# Antibody Fv design against a bacterial antitoxin

The target is a bacterial antitoxin, possibly a single domain of the full protein.

Target sequence: MMNNFYYWLQRELEQELSKVYKKIHRTAIFRDRFYIWFLNNEDSISIPLNVMKSIYDNGKSIKELSSLIDDAYLARIKK

The site centers on strands bearing the aromatic residues Phe30, Tyr35 and Trp37. Around them lie a loop with Arg31 and Asp32, and helical residues including Tyr6 and Glu14. The binder is an antibody Fv, with each chain numbered sequentially.

Starting design: VH: QVQLVQSGAEVKKPGASVKVSCKASGYNIRDDAVTWVRQAPGQGLEWMGWILSKFDEKNYAQRLQGRVTMTTDTSTSTAYMELRSLRSDDTAVYYCARDTMMGLRGYEDEDYPWGQGTLVTVSS VL: DIQMTQSPSSLSASVGDRVTITCRASQSIDFNLNWYQQKPGKAPKLLISAASRLQSGVPSRFSGSGSGTDFTLTISSLQPDDFATYYCQQGLYAESTFGQGTKLEIK

The predicted pose of the binder on its target:
Amino acid sequence: MMNNFYYWLQRELEQELSKVYKKIHRTAIFRDRFYIWFLNNEDSISIPLNVMKSIYDNGKSIKELSSLIDDAYLARIKK
Amino acid sequence: QVQLVQSGAEVKKPGASVKVSCKASGYNIRDDAVTWVRQAPGQGLEWMGWILSKFDEKNYAQRLQGRVTMTTDTSTSTAYMELRSLRSDDTAVYYCARDTMMGLRGYEDEDYPWGQGTLVTVSS
Amino acid sequence: DIQMTQSPSSLSASVGDRVTITCRASQSIDFNLNWYQQKPGKAPKLLISAASRLQSGVPSRFSGSGSGTDFTLTISSLQPDDFATYYCQQGLYAESTFGQGTKLEIK
């Protein structure tokens, strides 16, 4: 159900990301994207919600998620 | 406390433009989406678009594409909606609102207020 | 484009009644549905987000339920202050849509 996916995004995901990324300020869903704000405010990213759902459905791979976050961060700083 | 205060009522002729302002206090307007909604007399709510300036993201209702521009000025904590090429059926009360984010961390007690509305009357 | 259809368009009810308003989406919107209350001459007020999340300061007699395409707003015991028009709104995709509204009149 959608409740289990949202619970993962809210509770479990941040715990795992904190092991890799130093500090997360906020997370939220808006429209069709998942948003992460890091503490220095300029390091903020978004990932399509359907991509997050795919990771959830396919075993919740933290390694795959970390790769996506790194790619999103690199894409943002090239702007 | 979170508040949105809009500019005053305007009367316009067809073909003109209008720019409505929406000043936010009590939160950082950059971090949350501002949505614009209008309501013609006696009618329901019509979504116009949103802007999320932290991420340089915005989206407009398809029927308004080409006529609407939404911007923010974070230094004054003010959002703007400009509607061009006005027609008589653009007569409405225009609202700004702090759009709902489904906050997962750091949002548990947030308010999502609307501005008081700005009447724009378009008449020949 | 996702169409949102509210039922009924209007109703009259007495203080103390249980009132149910429905909202149907033309395709699945998961839980991405808001309910708003609007009183004459005033801006809408958010009552419920994410189909069932009651906003701070909203009386507990209001509740929301549903997912996918069918959603319900319930007022368990109608009060005089509840006279208003109610709107649902889907917010799943970049474009959002409102239902046409339900006018609730107190007998």
């Amino acid at each position: 159900m959608m409740n289990n996916f949202y619970y993962w995004l809210q509770r479990e995901l941040e715990q795992e990301l904190s092991k890799v990324y130093k500090k997360i300020h906020r997370t939220a869903i808006f429209r069709d994207r998942f948003y992460i704000w890091f503490l220095n405010n300029e390091d903020s990213i978004s990932i399509p919600l359907n991509v997050m759902k795919s990771i959830y459905d396919n075993g919740k791979s933290i390694k795959e998620l970390s790769s996506l976050i790194d790619d999103a961060y690199l894409a943002r700083i090239k702007k | 406390q979170v508040q949105l205060v809009q500019s005053g009522a305007e009367v316009k002729k067809p073909g003109a433009s209008v720019k409505v302002s929406c000043k936010a206090s009590g939160y950082n307007i950059r971090d949350d989406a501002v949505t614009w909604v209008r309501q013609a007399p006696g009618q329901g709510l019509e979504w116009m678009g949103w802007i999320l300036s932290k991420f340089d993201e915005k989206n407009y209702a398809q029927r308004l594409q080409g006529r609407v521009t939404m911007t923010t000025d974070t230094s004054t904590s003010t959002a703007y909606m400009e509607l061009r090429s006005l027609r008589s059926d653009d007569t409405a009360v225009y609202y700004c609102a702090r759009d709902t984010m489904m906050g997962l961390r750091g949002y548990e007690d947030e308010d999502y207020p609307w501005g008081q509305g700005t009447l724009v009357t378009v008449s020949s | 484009d996702i169409q949102m259809t509210q039922s009924p368009s209007s109703l009259s009810a007495s203080v103390g009644d249980r009132v149910t308003i429905t909202c149907r989406a033309s395709q699945s919107i998961d839980f991405n549905l808001n309910w708003y209350q609007q009183k004459p001459g005033k801006a809408p007020k958010l009552l419920i987000s994410a189909a069932s999340r009651l906003q701070s300061g909203v009386p507990s007699r209001f509740s929301g339920s549903g997912s996918g395409t069918d959603f319900t707003l319930t007022i368990s015991s109608l009060q005089p202050d509840d006279f208003a028009t109610y709107y649902c709104q889907q917010g799943l995709y970049a474009e959002s849509t409102f239902g046409q509204g339900t006018k609730l009149e107190i007998k």

All structures and binding effects here are computed, and none has been tested experimentally. Each mutant is built on the running best and compared with it.

1. Honestly, the light-chain p.Gly91Ala mutant looks like an improvement in predicted binding. This CDR-L3 position only grazes target Arg31, whether it holds glycine or alanine, so the contacts do not explain the gain. Alanine restricts the backbone more than glycine does and may steady the loop while adding little bulk. The mutant becomes the running best.

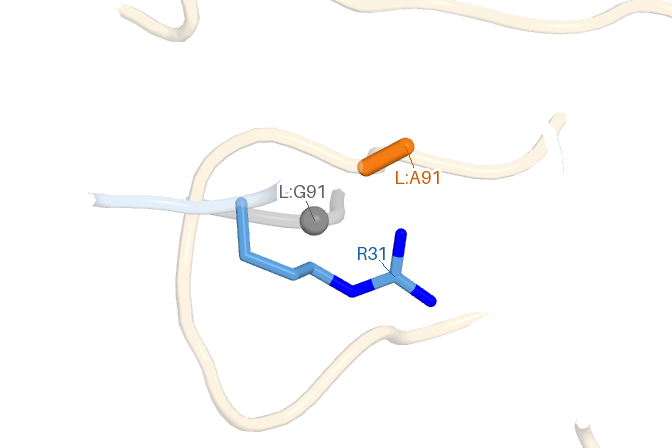
Light-chain p.Gly91Ala beside target Arg31, with the old side chain in gray, the new one in orange and target residues in blue. Dashes in these pictures mark polar contacts in a single prediction; the text counts only contacts that most of the models share.

2. Light-chain p.Ala91Gln is predicted to underperform the running best. Glutamine is longer and polar, yet it has the same marginal contact with target Arg31. Elsewhere, heavy-chain Arg105 and light-chain Phe31 gain contacts, while heavy-chain Lys54 stops packing against target Asn41 and heavy-chain Glu57 loses a hydrogen bond to target Ser46. These scattered changes suggest that accommodating the larger side chain shifts the fit. Ala91 stays.

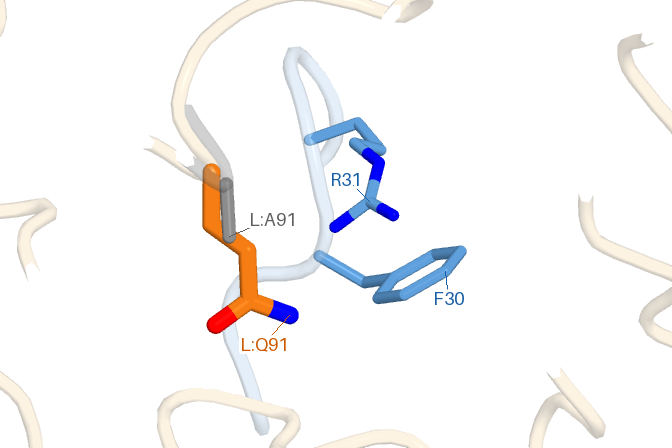
Light-chain p.Ala91Gln with target Phe30 and Arg31.

3. The heavy-chain p.Tyr107Glu variant is no different from the running best in predicted binding. The CDR-H3 tyrosine hydrogen-bonds to target Arg26 and lies against Arg26, Ala28 and Trp37. Glutamate makes no lasting contact, and heavy-chain Leu104 and Arg105 lose some of theirs too. That so much can go without a clear cost suggests these contacts contribute little. The mutation is not kept.

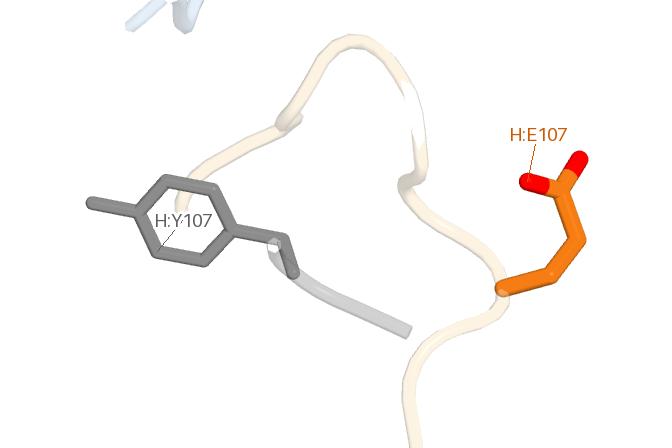
Heavy-chain p.Tyr107Glu, with the old binder laid onto the new pose and no target residue near enough to draw.

4. The computed verdict on heavy-chain p.Leu52Phe is improved binding. Leucine at this CDR-H2 position reaches only target Tyr35, whereas phenylalanine meets Phe30, Tyr35 and Trp37 together. A broad, flat ring probably fills the space among these aromatics more completely, which appears to outweigh the loss of packing between heavy-chain Lys54 and target Asn41. Phe52 joins the running best.

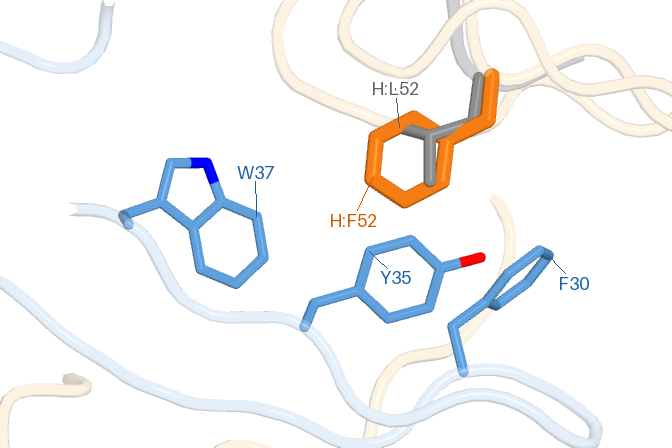
Heavy-chain p.Leu52Phe with target Phe30, Tyr35 and Trp37.

5. Heavy-chain p.Phe55Ile makes predicted binding weaker. This CDR-H2 phenylalanine covers target Tyr35, Trp37, Ser44, Ile45 and Ser46, and isoleucine retains only Tyr35. The salt bridge from heavy-chain Glu57 to target Arg33 also disappears, as does a backbone hydrogen bond from heavy-chain Lys54 to target Arg76. Both side chains are hydrophobic, so the likely difference is shape: the short, branched one cannot span this surface. Phe55 stays.

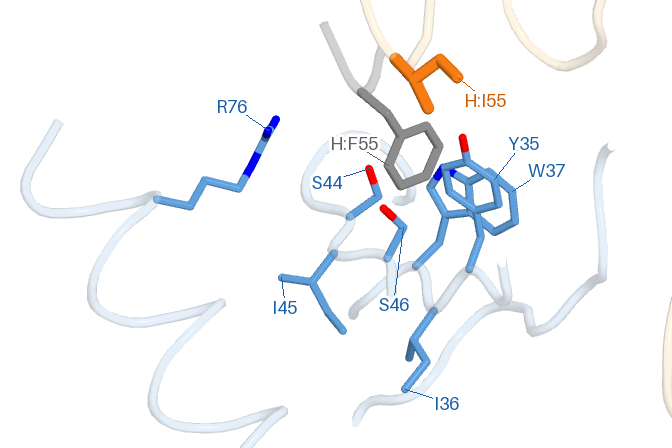
Heavy-chain p.Phe55Ile with target residues including Tyr35, Trp37, Ser44, Ile45 and Ser46.

6. Honestly, the mutant combining heavy-chain p.Asp56Glu and p.Leu104Phe with light-chain p.Leu92Lys looks like a wash in the predictions. Glu56 in CDR-H2 just reaches target Lys79, where aspartate had no stable contact. Phe104 in CDR-H3 occupies nearly the same patch as leucine, including target Leu9, Ile29 and Phe34. Lys92 in CDR-L3 retains the main-chain hydrogen bond to target Asp32, which needs no particular side chain. Heavy-chain Arg30 gains a salt bridge to target Glu42, without a net benefit. Individual effects could be small or could cancel, and the set is not carried forward.

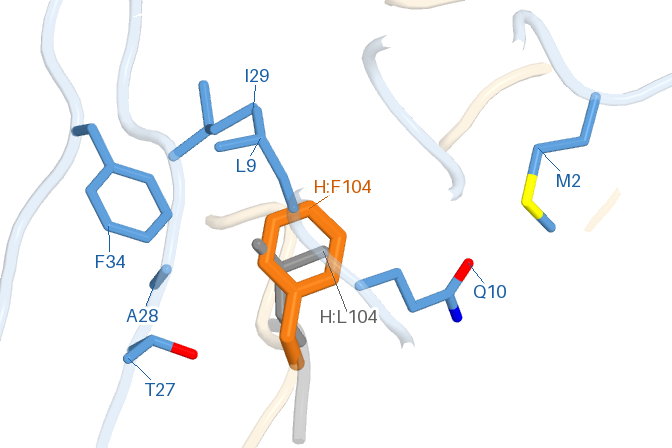
Heavy-chain p.Leu104Phe with target residues including Leu9, Gln10, Thr27, Ile29 and Phe34.

7. Heavy-chain p.Asp32Asn is predicted to match the running best. The mutation removes a charge from CDR-H1 at a position where neither residue holds on to the target. Elsewhere, heavy-chain Arg30 is no longer close to the like-charged target Arg76, but heavy-chain Met101 loses its contact with target Trp37 and heavy-chain Glu110 its salt bridge to target Arg26. These changes may offset one another. The running best is unchanged.

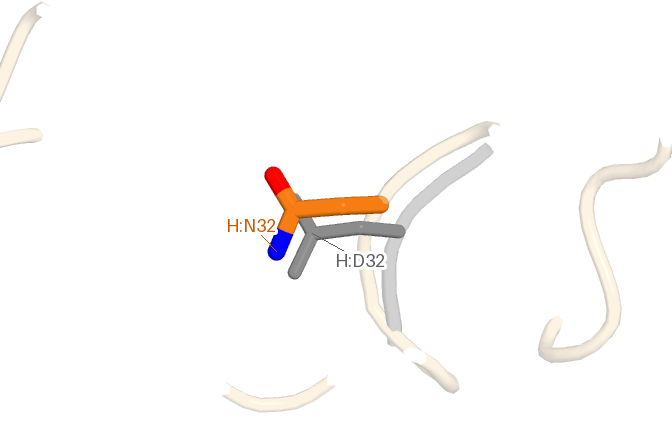
Heavy-chain p.Asp32Asn, with no target residue near enough to draw.

8. The light-chain p.Ala91Glu variant is predicted to be a much weaker binder than the running best. Alanine sits at the edge of target Arg31, so an acid might seem a natural partner, but the model finds no reliable bound arrangement and there are no new contacts to interpret. Together with the glutamine result, this suggests that the position has little room for a long polar side chain, and that a charge is harder still to accommodate. Ala91 stays.

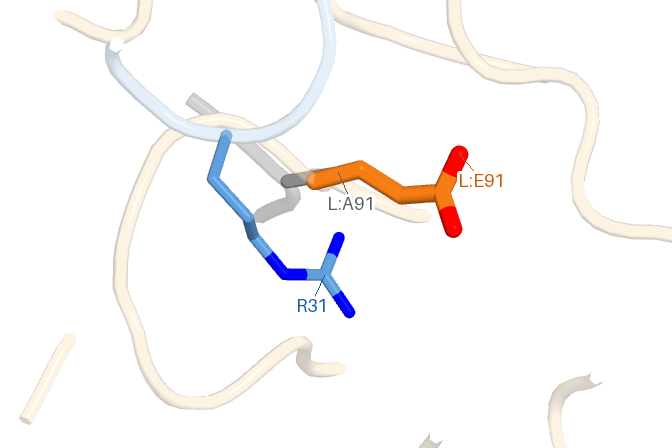
Light-chain p.Ala91Glu with target Arg31.

9. The computed verdict on heavy-chain p.Asp32Asn and p.Lys54Arg with light-chain p.Leu92Lys is improved binding. Asn32, like aspartate, has no persistent contact. Arg54 in CDR-H2 keeps the packing against target Ser44 and the backbone hydrogen bond to Arg76, and it rests against Asn41 where lysine bonded to that residue's backbone. Lys92 keeps its main-chain bond to target Asp32 and adds a hydrogen bond to Tyr6. Heavy-chain Asp31 now packs against and hydrogen-bonds to target Trp37, while heavy-chain Leu104 leaves target Leu9 and Ile29.

The added hydrogen bonds may help. However, although Asn32 was neutral alone, neither Arg54 nor Lys92 is tested in isolation, so the credit belongs to the set. All three enter the running best.

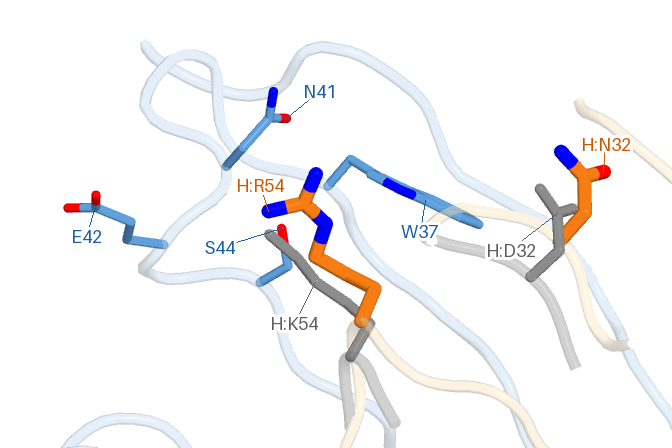
Heavy-chain p.Lys54Arg and p.Asp32Asn with target Trp37, Asn41, Glu42 and Ser44.

10. Heavy-chain p.Trp50Ile and p.Met102Val with light-chain p.Lys92Leu make predicted binding much weaker. In the running best, Trp50 of CDR-H2 lies against target Phe30 and Arg31. Met102 of CDR-H3 contacts target Tyr6 and Ile29 and pairs with the Ile29 backbone, while Lys92 bonds to target Tyr6 and Asp32. The mutant yields no dependable pose. Leu92 was compatible with earlier designs, so shrinking two central hydrophobic side chains is the more plausible cause, though the effects cannot be separated. None of the mutations is kept.

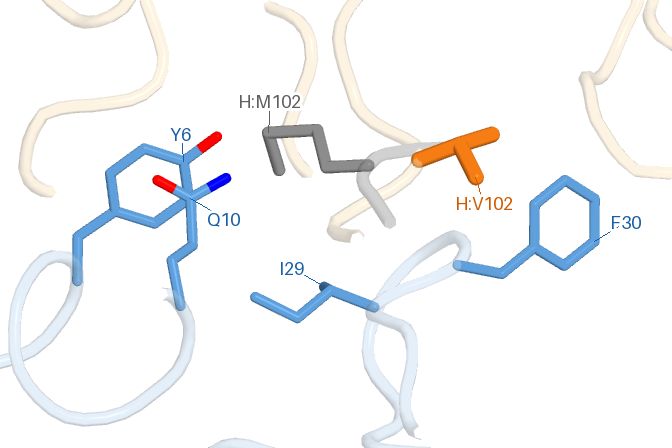
Heavy-chain p.Met102Val with target Tyr6, Gln10, Ile29 and Phe30.

11. Honestly, the mutant combining heavy-chain p.Gly106His with light-chain p.Ala91Gly and p.Lys92Val looks like a step backward in predicted binding. His106 in CDR-H3 brushes target Arg11, where glycine had no regular contact, and position 91 still only skims target Arg31. Val92 lacks both of the hydrogen bonds that lysine made, and light-chain Asp30 also loses its bond to target Tyr6. A loosened CDR-L3 would fit these changes and the earlier preference for Ala91 over glycine, but no single mutation can be blamed. The running best stands.

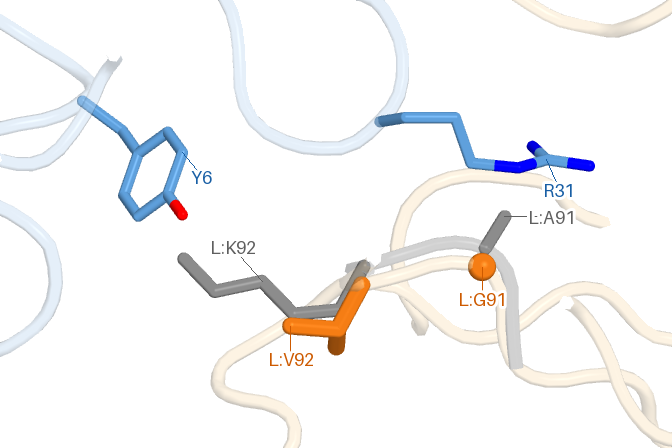
Light-chain p.Lys92Val and p.Ala91Gly with target Tyr6 and Arg31.

12. Heavy-chain p.Tyr107Gln is predicted to be on a par with the running best. By this stage the tyrosine has no consistent target contact, and glutamine makes none either. As with the glutamate mutant, the ring appears dispensable for binding. The mutation is not carried forward.

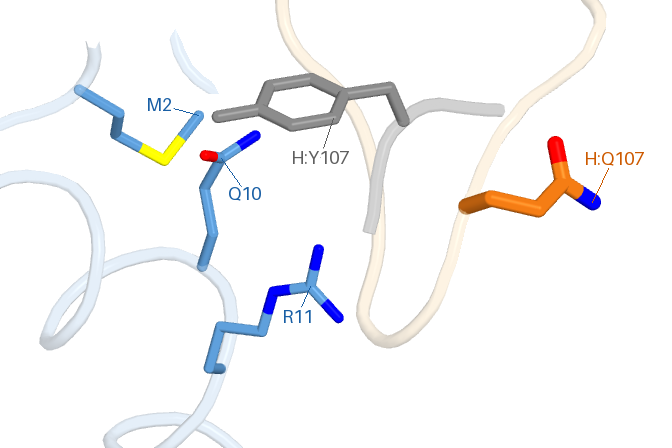
Heavy-chain p.Tyr107Gln with target Met2, Gln10 and Arg11.

13. The light-chain p.Phe31Met variant is indistinguishable from the running best in predicted binding. Phenylalanine in CDR-L1 leans on target Tyr6. The more flexible methionine keeps that contact and reaches Met2, while light-chain Lys92 loses its hydrogen bond to target Tyr6. Either hydrophobic side chain seems able to cover this edge of the site, and Phe31 stays.

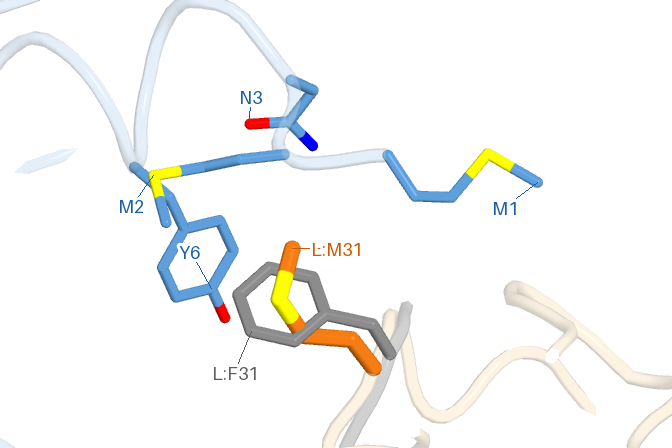
Light-chain p.Phe31Met with target Met1, Met2, Asn3 and Tyr6.

14. The computed verdict on light-chain p.Tyr93Phe is unchanged binding. This CDR-L3 residue hydrogen-bonds to target Arg31 through its backbone, and phenylalanine does the same. The tyrosine hydroxyl has no evident target partner, which probably explains why its removal matters so little. Tyr93 stays.

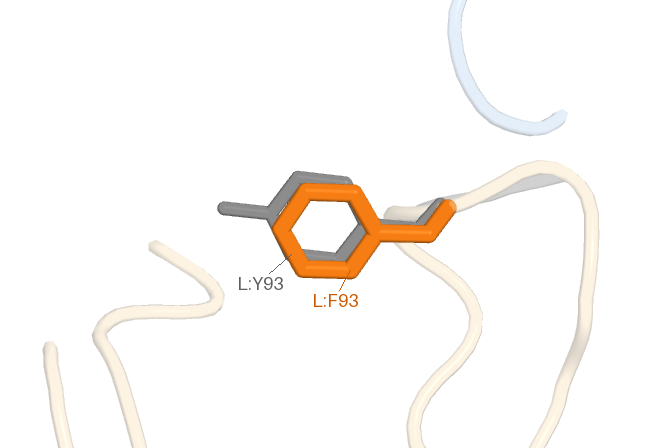
Light-chain p.Tyr93Phe, with no target residue near enough to draw.

15. Heavy-chain p.Leu104Asn makes no clear difference to predicted binding. Leucine now lies against target Glu14 and Thr27, a more polar setting than it began in. Asparagine still packs against Glu14, adds a hydrogen bond to it, and pairs with the Thr27 backbone. The new bonds may merely repay the cost of taking a polar group out of water. The mutation is not kept.

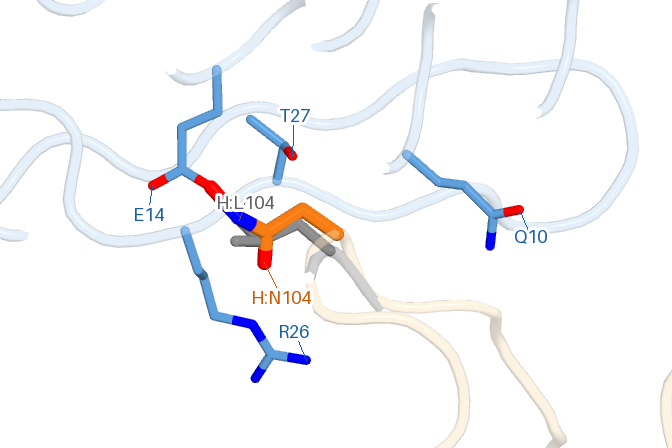
Heavy-chain p.Leu104Asn with target Gln10, Glu14, Arg26 and Thr27.

The overall best is mutant 9, which carries heavy-chain p.Asp32Asn, p.Leu52Phe and p.Lys54Arg, plus light-chain p.Gly91Ala and p.Leu92Lys. It is predicted to bind far better than the starting design, with moderate confidence in the modeled interface.

Final design: VH: QVQLVQSGAEVKKPGASVKVSCKASGYNIRDNAVTWVRQAPGQGLEWMGWIFSRFDEKNYAQRLQGRVTMTTDTSTSTAYMELRSLRSDDTAVYYCARDTMMGLRGYEDEDYPWGQGTLVTVSS VL: DIQMTQSPSSLSASVGDRVTITCRASQSIDFNLNWYQQKPGKAPKLLISAASRLQSGVPSRFSGSGSGTDFTLTISSLQPDDFATYYCQQAKYAESTFGQGTKLEIK

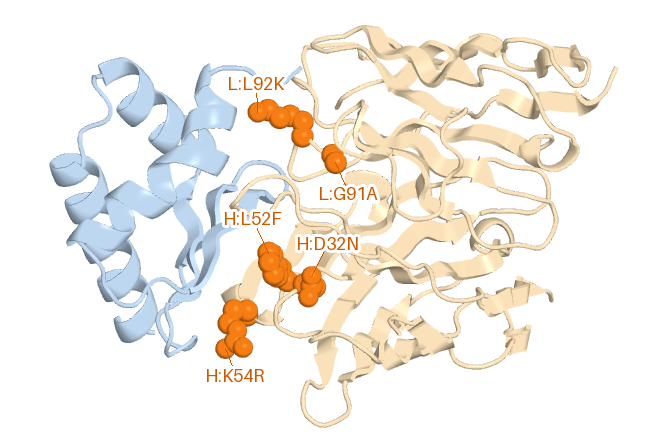
The final complex, with the target in pale blue, the binder in pale orange and side chains that differ from the start as orange spheres.

Against this target, the predictions favor broad aromatic coverage of Phe30, Tyr35 and Trp37, most clearly by phenylalanines at heavy-chain 52 and 55. Heavy-chain Trp50 and Met102 also look worth preserving, although they were only changed together. Around this core, heavy-chain Glu57, Asp99 and Arg105 form salt bridges with target Arg33, Arg31 and Glu14, respectively, but their value was not tested directly.

The models prefer alanine at light-chain 91, and favor heavy-chain Arg54 and light-chain Lys92 as a set with heavy-chain Asn32. They tolerate the substitutions tried at heavy-chain 104 and 107 and light-chain 31 and 93, without rewarding them. They argue against long polar or acidic side chains at light-chain 91, and against replacing the central aromatics with smaller branched residues.